User: The target is the CopG protein.

Target sequence: MNRRHFFKSAGALAALSALPTMPALAAPAGPEVQVFKSPTCGCCGAWVEHMRAAGFTVKVTEVDDTTAARKRLGLPDRYGSCHTATVGGYVLEGHVPAAEVKRLLAAKPKAIGLAVPGMPPSAPGMDVPGRKDPYQVLLVDSTGQSTVFANYPK

Starting minibinder: GESEDKRETKKLLHKVQRIFDKNGGSIDEKDLKKAIKLLKKAIKHAPKISKEQVKMLKSSLEVAEEAVKQGNYKQAPHYLQFILDFLMNNQ

Predicted structure:
């Protein structure tokens, strides 16, 4: 009657060590952003790059009349900026920070979308040196009225 | 009153539009400064814009002024065109 000597081999860990090291691929592709901008708008282009750096796929459609694009998408002119975009069924007007777009898509409020009216010097894509002017990101509801979604800076 | 301010605003905006039209998209410093002066006046007289909209338009105009000061004559027209379009569309 010989009793067991059981060496438990480390065989259970072999399956975990066989997994390939995940490549350090780019940040996950975000929802596609469709941007309507003038061909020569530099600050609009810089905002596109801000969105891409945050992980969004961005499709650019160059138009001669960005006001017509805003009207077609249903955002009142009083919120107007230099470009209009869409993402996930929402309208984005102007230099909206990517962090607020991500927050919008996570919360999924009933709204037309977000707006940063005009071209605040400190907004992403504007980035005027030495300017830290406060601005607001507005949540525009289905009636065309708005509430403050975020205050910047911070 | 308001009808006189609307007429004055319309005259100012038409003067700005003519500056852009005659230059074909390439606007020199002299004409950019003239457009800025006209748009400052139009913002002051424009009826039917809120204090918040005035603040936003003035901020956009400051960016255009800084662009002209830095010799960025390609970008300054974009800021001025935005102000022109906004005022024309919100009358």
């Amino acid at each position: 009657m010989n009793r067991r000597h059981f060496f438990k081999s480390a065989g259970a860990l072999a399956a975990l060590s066989a997994l390939p090291t995940m490549p350090a691929l780019a940040a996950p592709a975000g929802p596609e952003v469709q941007v309507f901008k003038s061909p020569t708008c530099g600050c609009c282009g810089a905002w596109v790059e801000h969105m891409r750096a945050a992980g969004f796929t961005v499709k650019v459609t160059e138009v001669d009349d960005t006001t017509a694009a805003r009207k077609r998408l249903g955002l009142p002119d009083r919120y107007g900026s230099c470009h209009t975009a869409t993402v996930g069924g929402y309208v984005l007007e102007g230099h909206v920070p990517a962090a607020e777009v991500k927050r919008l898509l996570a919360a999924k409020p009933k709204a037309i979308g977000l707006a940063v009216p005009g071209m605040p010097p400190s907004a992403p894509g504007m980035d005027v040196p030495g300017r830290k002017d406060p601005y607001q990101v507005l949540l525009v509801d289905s009636t065309g009225q708005s509430t403050v979604f975020a205050n910047y800076p911070k | 009153g308001e009808s006189e301010d609307k007429r004055e605003t319309k005259k100012l905006l038409h003067k700005v539009q003519r500056i852009f039209d005659k230059n074909g998209g390439s606007i020199d410093e002299k004409d950019l400064k003239k457009a800025i002066k006209l748009l400052k006046k139009a913002i002051k007289h424009a009826p039917k814009i809120s204090k918040e909209q005035v603040k936003m338009l003035k901020s956009s105009l400051e960016v255009a002024e800084e662009a002209v000061k830095q010799g960025n004559y390609k970008q300054a027209p974009h800021y001025l065109q935005f102000i022109l379009d906004f005022l024309m569309n919100n009358q």

Expert: All the structures and binding changes discussed here are computed predictions, not laboratory measurements.

User: What does Q70I do to the starting binder?

Expert: Predicted affinity is about the same. The binder's Gln70, on helix 3, has no stable contact with the target, and neither does isoleucine. The starting design remains the template.

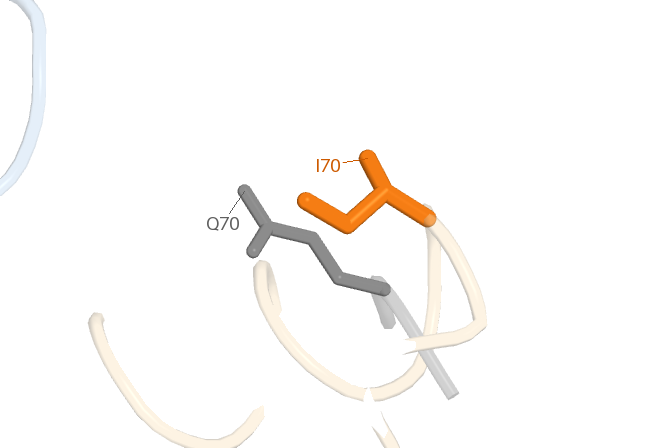
Q70I, with no target residue near enough to draw; in close-ups the old side chain is gray, the new one orange and target residues blue. Each close-up shows one of several predicted models, with close polar atoms joined by dashes; some don't hold up in repeat predictions, and the text doesn't count them.

User: And F82M?

Expert: It brings a large predicted loss and is dropped. Phe82, on binder helix 4, lies against the target's Gly80, Ser81, Gly118 and Met119. With methionine, no reliable bound arrangement emerges. Glycines leave backbone exposed, so this patch probably suits a flat ring better than a flexible chain.

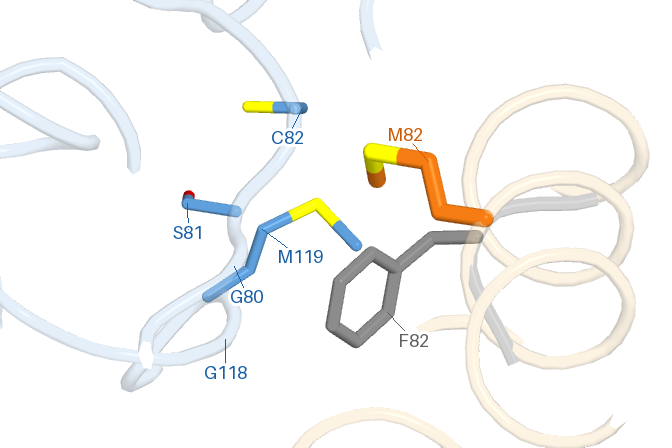
F82M overlaid on the template's pose, with target Gly80, Ser81, Gly118 and Met119.

User: What about E62L+V63M+F82L?

Expert: Predicted affinity is far lower, so the template stays. On binder helix 3, Glu62 forms a salt bridge with the target's Arg131, and Val63 rests against target Pro121 and Met126. This candidate changes both, removes the Phe82 ring and cannot be placed confidently. Losing the ring might be enough, given F82M, but the three effects cannot be separated.

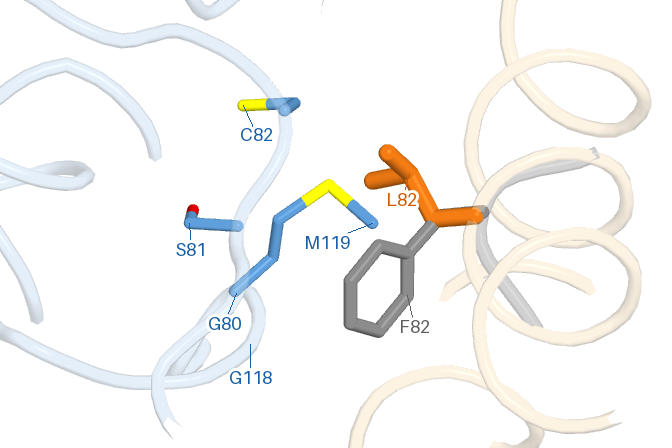
F82L overlaid on the template's pose, with target Gly80, Ser81, Gly118 and Met119.

User: How does Q75Y fare?

Expert: There is little predicted change, and it is not kept. Gln75, on binder helix 4, hydrogen-bonds to the backbone of target Gly42, whereas tyrosine lies against target Val128 and Pro129. The binder shifts, and its Tyr79 gains a hydrogen bond to the target's Met119 backbone. The old and new contacts may roughly balance.

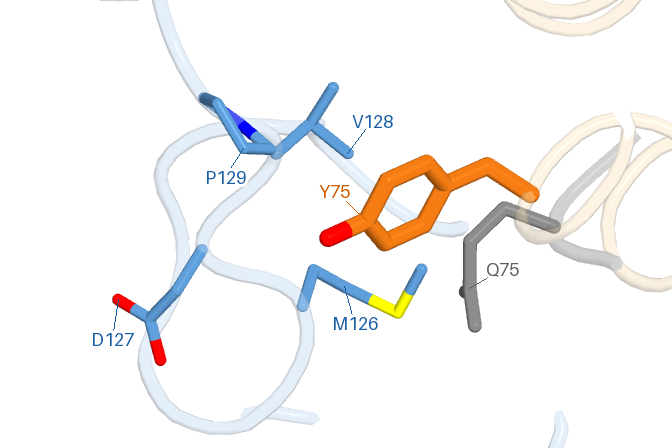
Q75Y, with the old binder overlaid on the new pose, near target Val128 and Pro129.

User: What happens with Y79E?

Expert: A large predicted loss rules it out. Tyr79, on binder helix 4, nestles against the target's Met119 and Met126, and with glutamate the binder's position becomes uncertain. Methionines pack well against aromatic rings, so a short, charged side chain is probably a poor substitute.

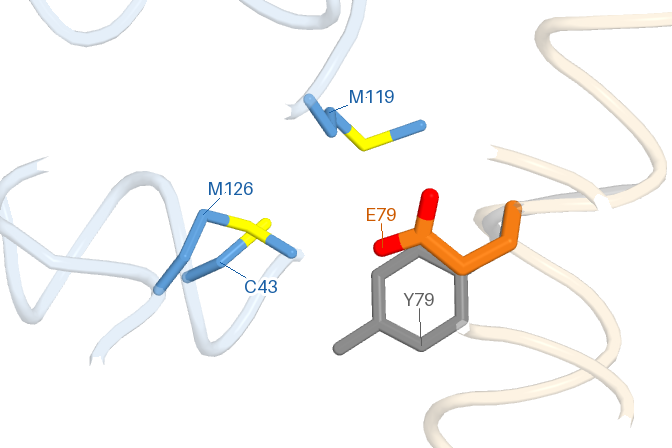
Y79E overlaid on the template's pose, with target Cys43, Met119 and Met126.

User: And Y79I+F82A+N90D?

Expert: Predicted affinity falls sharply, with no trustworthy model of the complex, and the template is unchanged. The binder loses both rings around target Met119, while Asn90, which touches target Asp77 from helix 4, becomes a like charge. Lost packing and repulsion are both plausible causes, but neither is isolated.

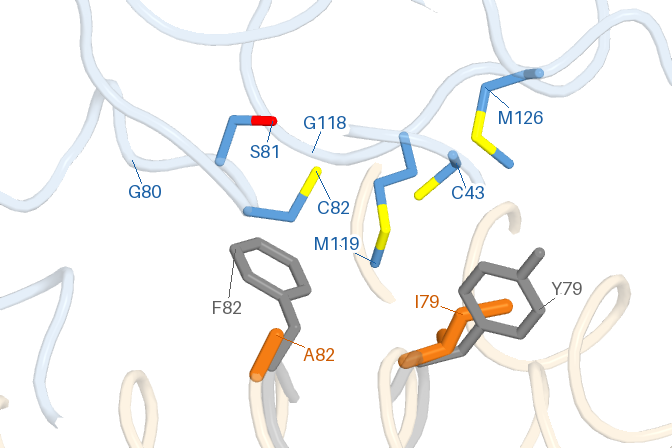
Y79I and F82A overlaid on the template's pose, with target Gly80, Ser81, Gly118, Met119 and Met126.

User: What does Q75M+Q81R do?

Expert: It gives a predicted gain and becomes the template. Binder Met75 trades the hydrogen bond to target Gly42 for nonpolar contact with target Val128, and binder Tyr79 gains the bond to the target's Met119 backbone. Binder position 81, also on helix 4, has no lasting target contact as glutamine or arginine. Q75Y makes similar contacts without a gain, so methionine may fit better, or Arg81 may help indirectly.

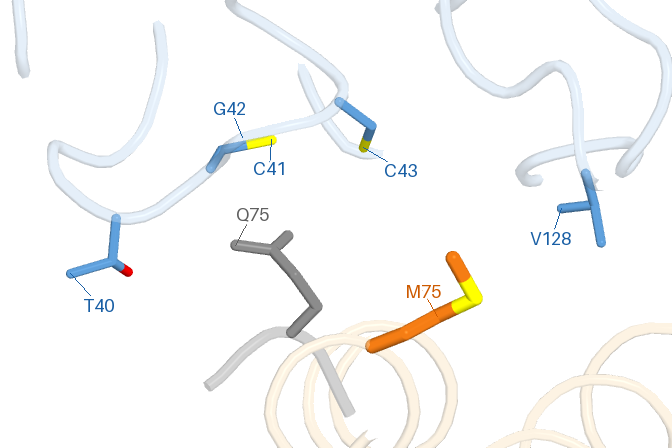
Q75M, with target Cys41, Gly42, Cys43 and Val128.

User: What about F86Y?

Expert: Predicted affinity is higher, and Tyr86 joins the template. Phe86, on binder helix 4, leans on the target's Arg78. Tyrosine keeps that contact and adds a hydrogen bond to the same residue's backbone. The hydroxyl likely supplies a polar anchor without sacrificing the ring's packing.

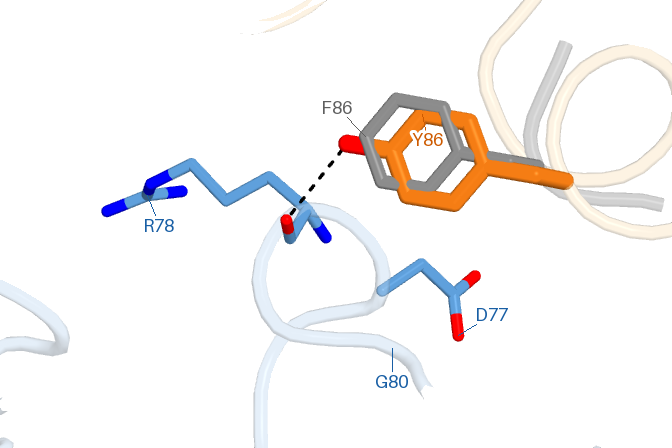
F86Y, with target Asp77, Arg78 and Gly80.

User: How does H78D fare?

Expert: This is a predicted gain, and it is carried forward. His78, on binder helix 4, touches target Cys41. Aspartate instead sits against target Cys43 and hydrogen-bonds to the backbone of Gly42 and Cys43. Those residues begin a target helix, where free backbone NH groups typically welcome a carboxylate, which may explain the gain. Binder Met56 also picks up contact with target Pro117, and binder Tyr86 with target Gly80.

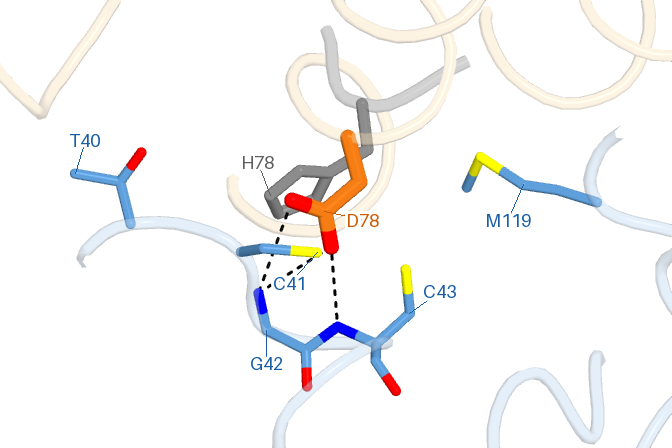
H78D, with target Cys41, Gly42 and Cys43.

User: And V16A?

Expert: Predicted affinity hardly moves, so the template keeps Val16. This position on binder helix 1 makes no consistent target contact with either side chain.

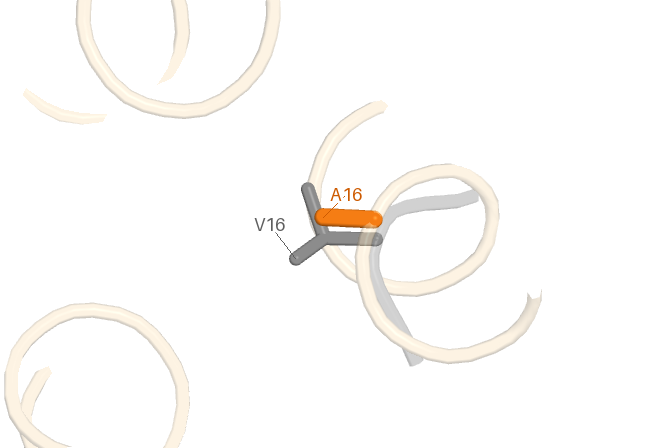
V16A, with no target residue near enough to draw.

User: What happens with Q53F+M56N+E62R?

Expert: Predicted affinity is lower, and these helix 3 mutations are discarded. Binder Phe53 presses against target Arg78, which glutamine only grazes. Binder Asn56 just brushes target Pro117, where methionine covers both Pro117 and Gly118. Binder Arg62 loses glutamate's faint contact with target Arg131.

Meanwhile, the binder's Tyr86 leaves target Arg78 and Gly80, moving its packing and backbone hydrogen bond to Asp77. Phe53 may be competing with it for Arg78, though any of the mutations could contribute.

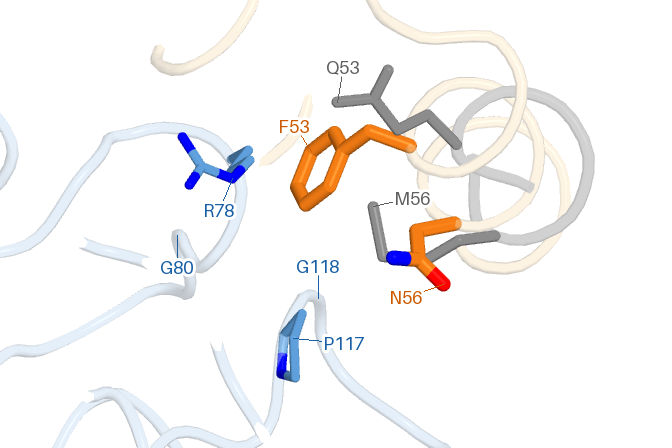
Q53F and M56N, with target Arg78, Gly80, Pro117 and Gly118.

User: What does G1S+S60N+N89D do?

Expert: The result is a predicted gain, making this candidate the template. On binder helix 3, Ser60 has no stable target contact, but asparagine reaches target Met119, touching it and hydrogen-bonding to its backbone. On helix 4, Asp89 keeps asparagine's hydrogen bond to target Thr67 and its contacts with Thr67 and Asp77, and adds a salt bridge to target Arg70.

These additions seem to outweigh the like charge near Asp77 and binder Met56 losing touch with target Pro117. Binder residue 1 engages the target in neither form, so Asn60 and Asp89 are the likelier contributors, in unknown shares.

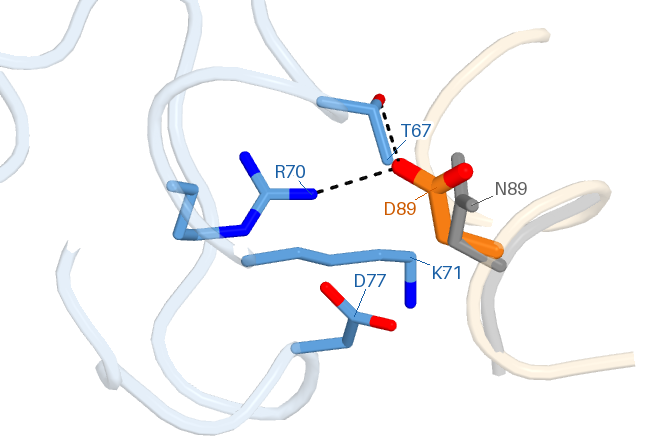
N89D, with target Thr67, Arg70, Lys71 and Asp77.

User: What about K37R+D85Q?

Expert: Predicted affinity stays level, and neither mutation is kept. Position 37, on binder helix 2, has no regular target contact either way. On helix 4, Gln85 forms a hydrogen bond to target Thr67 that Asp85 lacks, but without evident benefit.

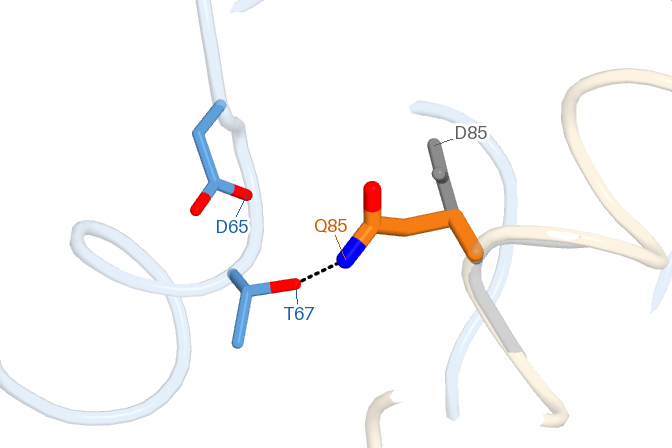
D85Q, with target Asp65 and Thr67.

User: How does Q70I fare on this template?

Expert: Again, no real change is predicted. Neither side chain at binder position 70 settles against the target, and Gln70 stays.

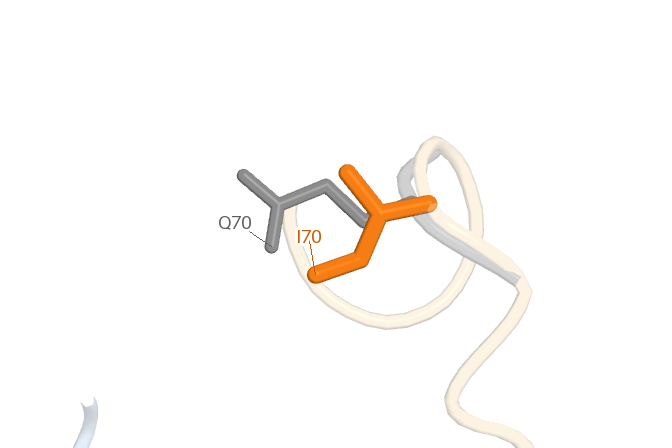
Q70I, with no target residue near enough to draw.

User: And V63D?

Expert: The predicted loss is large, so the template keeps Val63. That binder residue rests on target Pro121. Aspartate gives up this contact for a salt bridge with target Arg131, and binder Tyr79 loses its hydrogen bond to the target's Met119 backbone. A charge here probably disrupts nonpolar packing that is worth more than the new ion pair.

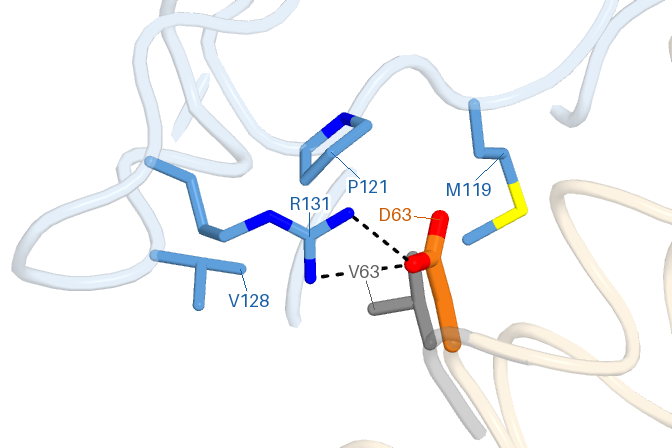
V63D, with target Met119, Pro121, Val128 and Arg131.

User: What does D85Q do alone?

Expert: Predicted affinity is essentially unchanged, and the template holds. Binder Gln85 again adds a hydrogen bond to target Thr67. That threonine already bonds to binder Asp89, so another partner may offer little over water.

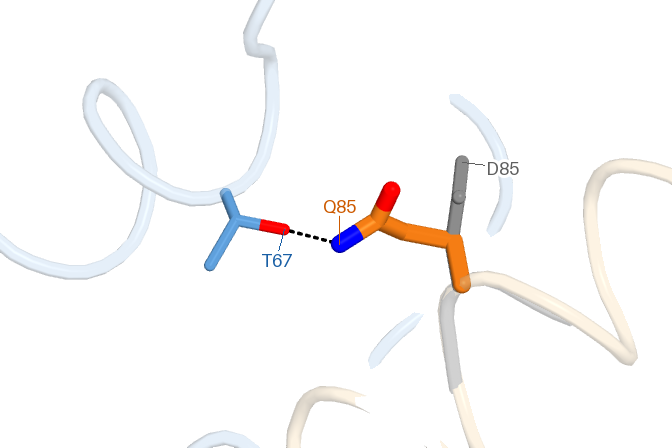
D85Q, with target Thr67.

User: What about K34R?

Expert: It is predicted to be neutral and is not adopted. The mutation preserves the charge on binder helix 2, and neither residue makes a sustained target contact.

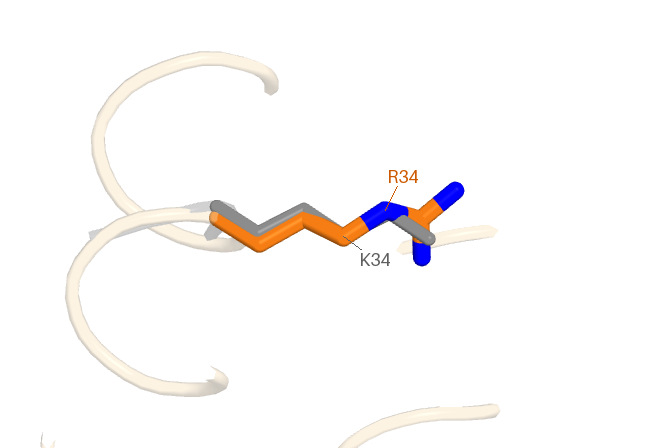
K34R, with no target residue near enough to draw.

User: What happens with E62A+N90R?

Expert: Predicted affinity drops, and the template stands. Binder Ala62 cannot make the salt bridge that Glu62 forms with target Arg131. Binder Asn90 touches target Asp77 and hydrogen-bonds to the backbone of both Asp77 and Arg78, while arginine retains only the Asp77 bond and forms no salt bridge.

Nearby, binder Tyr86 stops packing against target Arg78, and binder Asp89 loses its Arg70 salt bridge and Asp77 packing. The long arginine may unsettle this end of helix 4, but its effect cannot be separated from that of E62A.

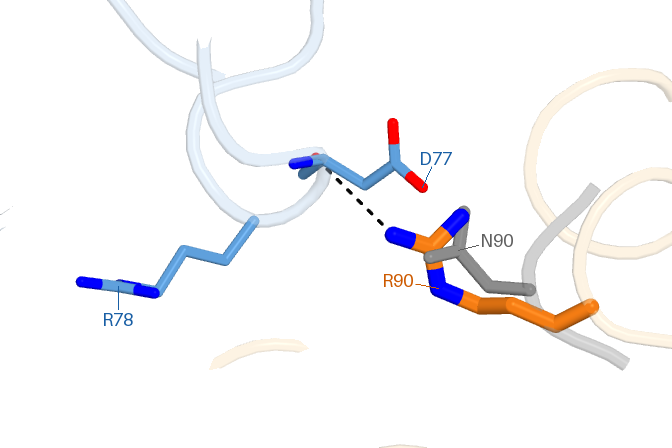
N90R, with the old binder overlaid on the new pose, near target Asp77 and Arg78.

User: Which design comes out best overall?

Expert: The template carrying G1S+S60N+Q75M+H78D+Q81R+F86Y+N89D. Its predicted affinity is far higher than the starting design's, and its interface is modelled with confidence.

Final sequence: SESEDKRETKKLLHKVQRIFDKNGGSIDEKDLKKAIKLLKKAIKHAPKISKEQVKMLKSNLEVAEEAVKQGNYKMAPDYLRFILDYLMDNQ

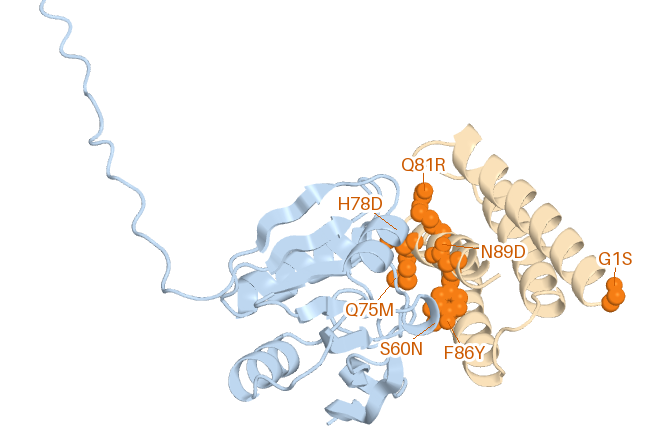
The final complex, with the target pale blue, the binder pale orange and side chains that differ from the start as orange spheres.

User: What does this target want from a binder?

Expert: The predictions favor a nonpolar center supplied by binder helices 3 and 4. Aromatic Tyr79 and Phe82 cover the target's Met119, Met126 and neighboring glycine-containing loops, and Val63 rests on target Pro121. Binder Met56 and Met75 extend the packing to target Gly118 and Val128, though their separate value is untested.

Around that center, they favor side chains that hydrogen-bond to target backbone, especially binder Asp78 at target Gly42 and Cys43, and binder Tyr86 at target Arg78. Binder Asn60 and Asn90 make similar bonds, and binder Glu62 and Asp89 pair with target Arg131 and Arg70, but these four are only changed alongside other mutations.

The predictions argue against removing either central ring, putting a negative charge at binder position 63 or 79, or disturbing Tyr86's contact with the target. Substitutions at binder positions 16, 34, 37 and 70 make little predicted difference, and an added hydrogen bond or salt bridge is no guarantee of a predicted gain.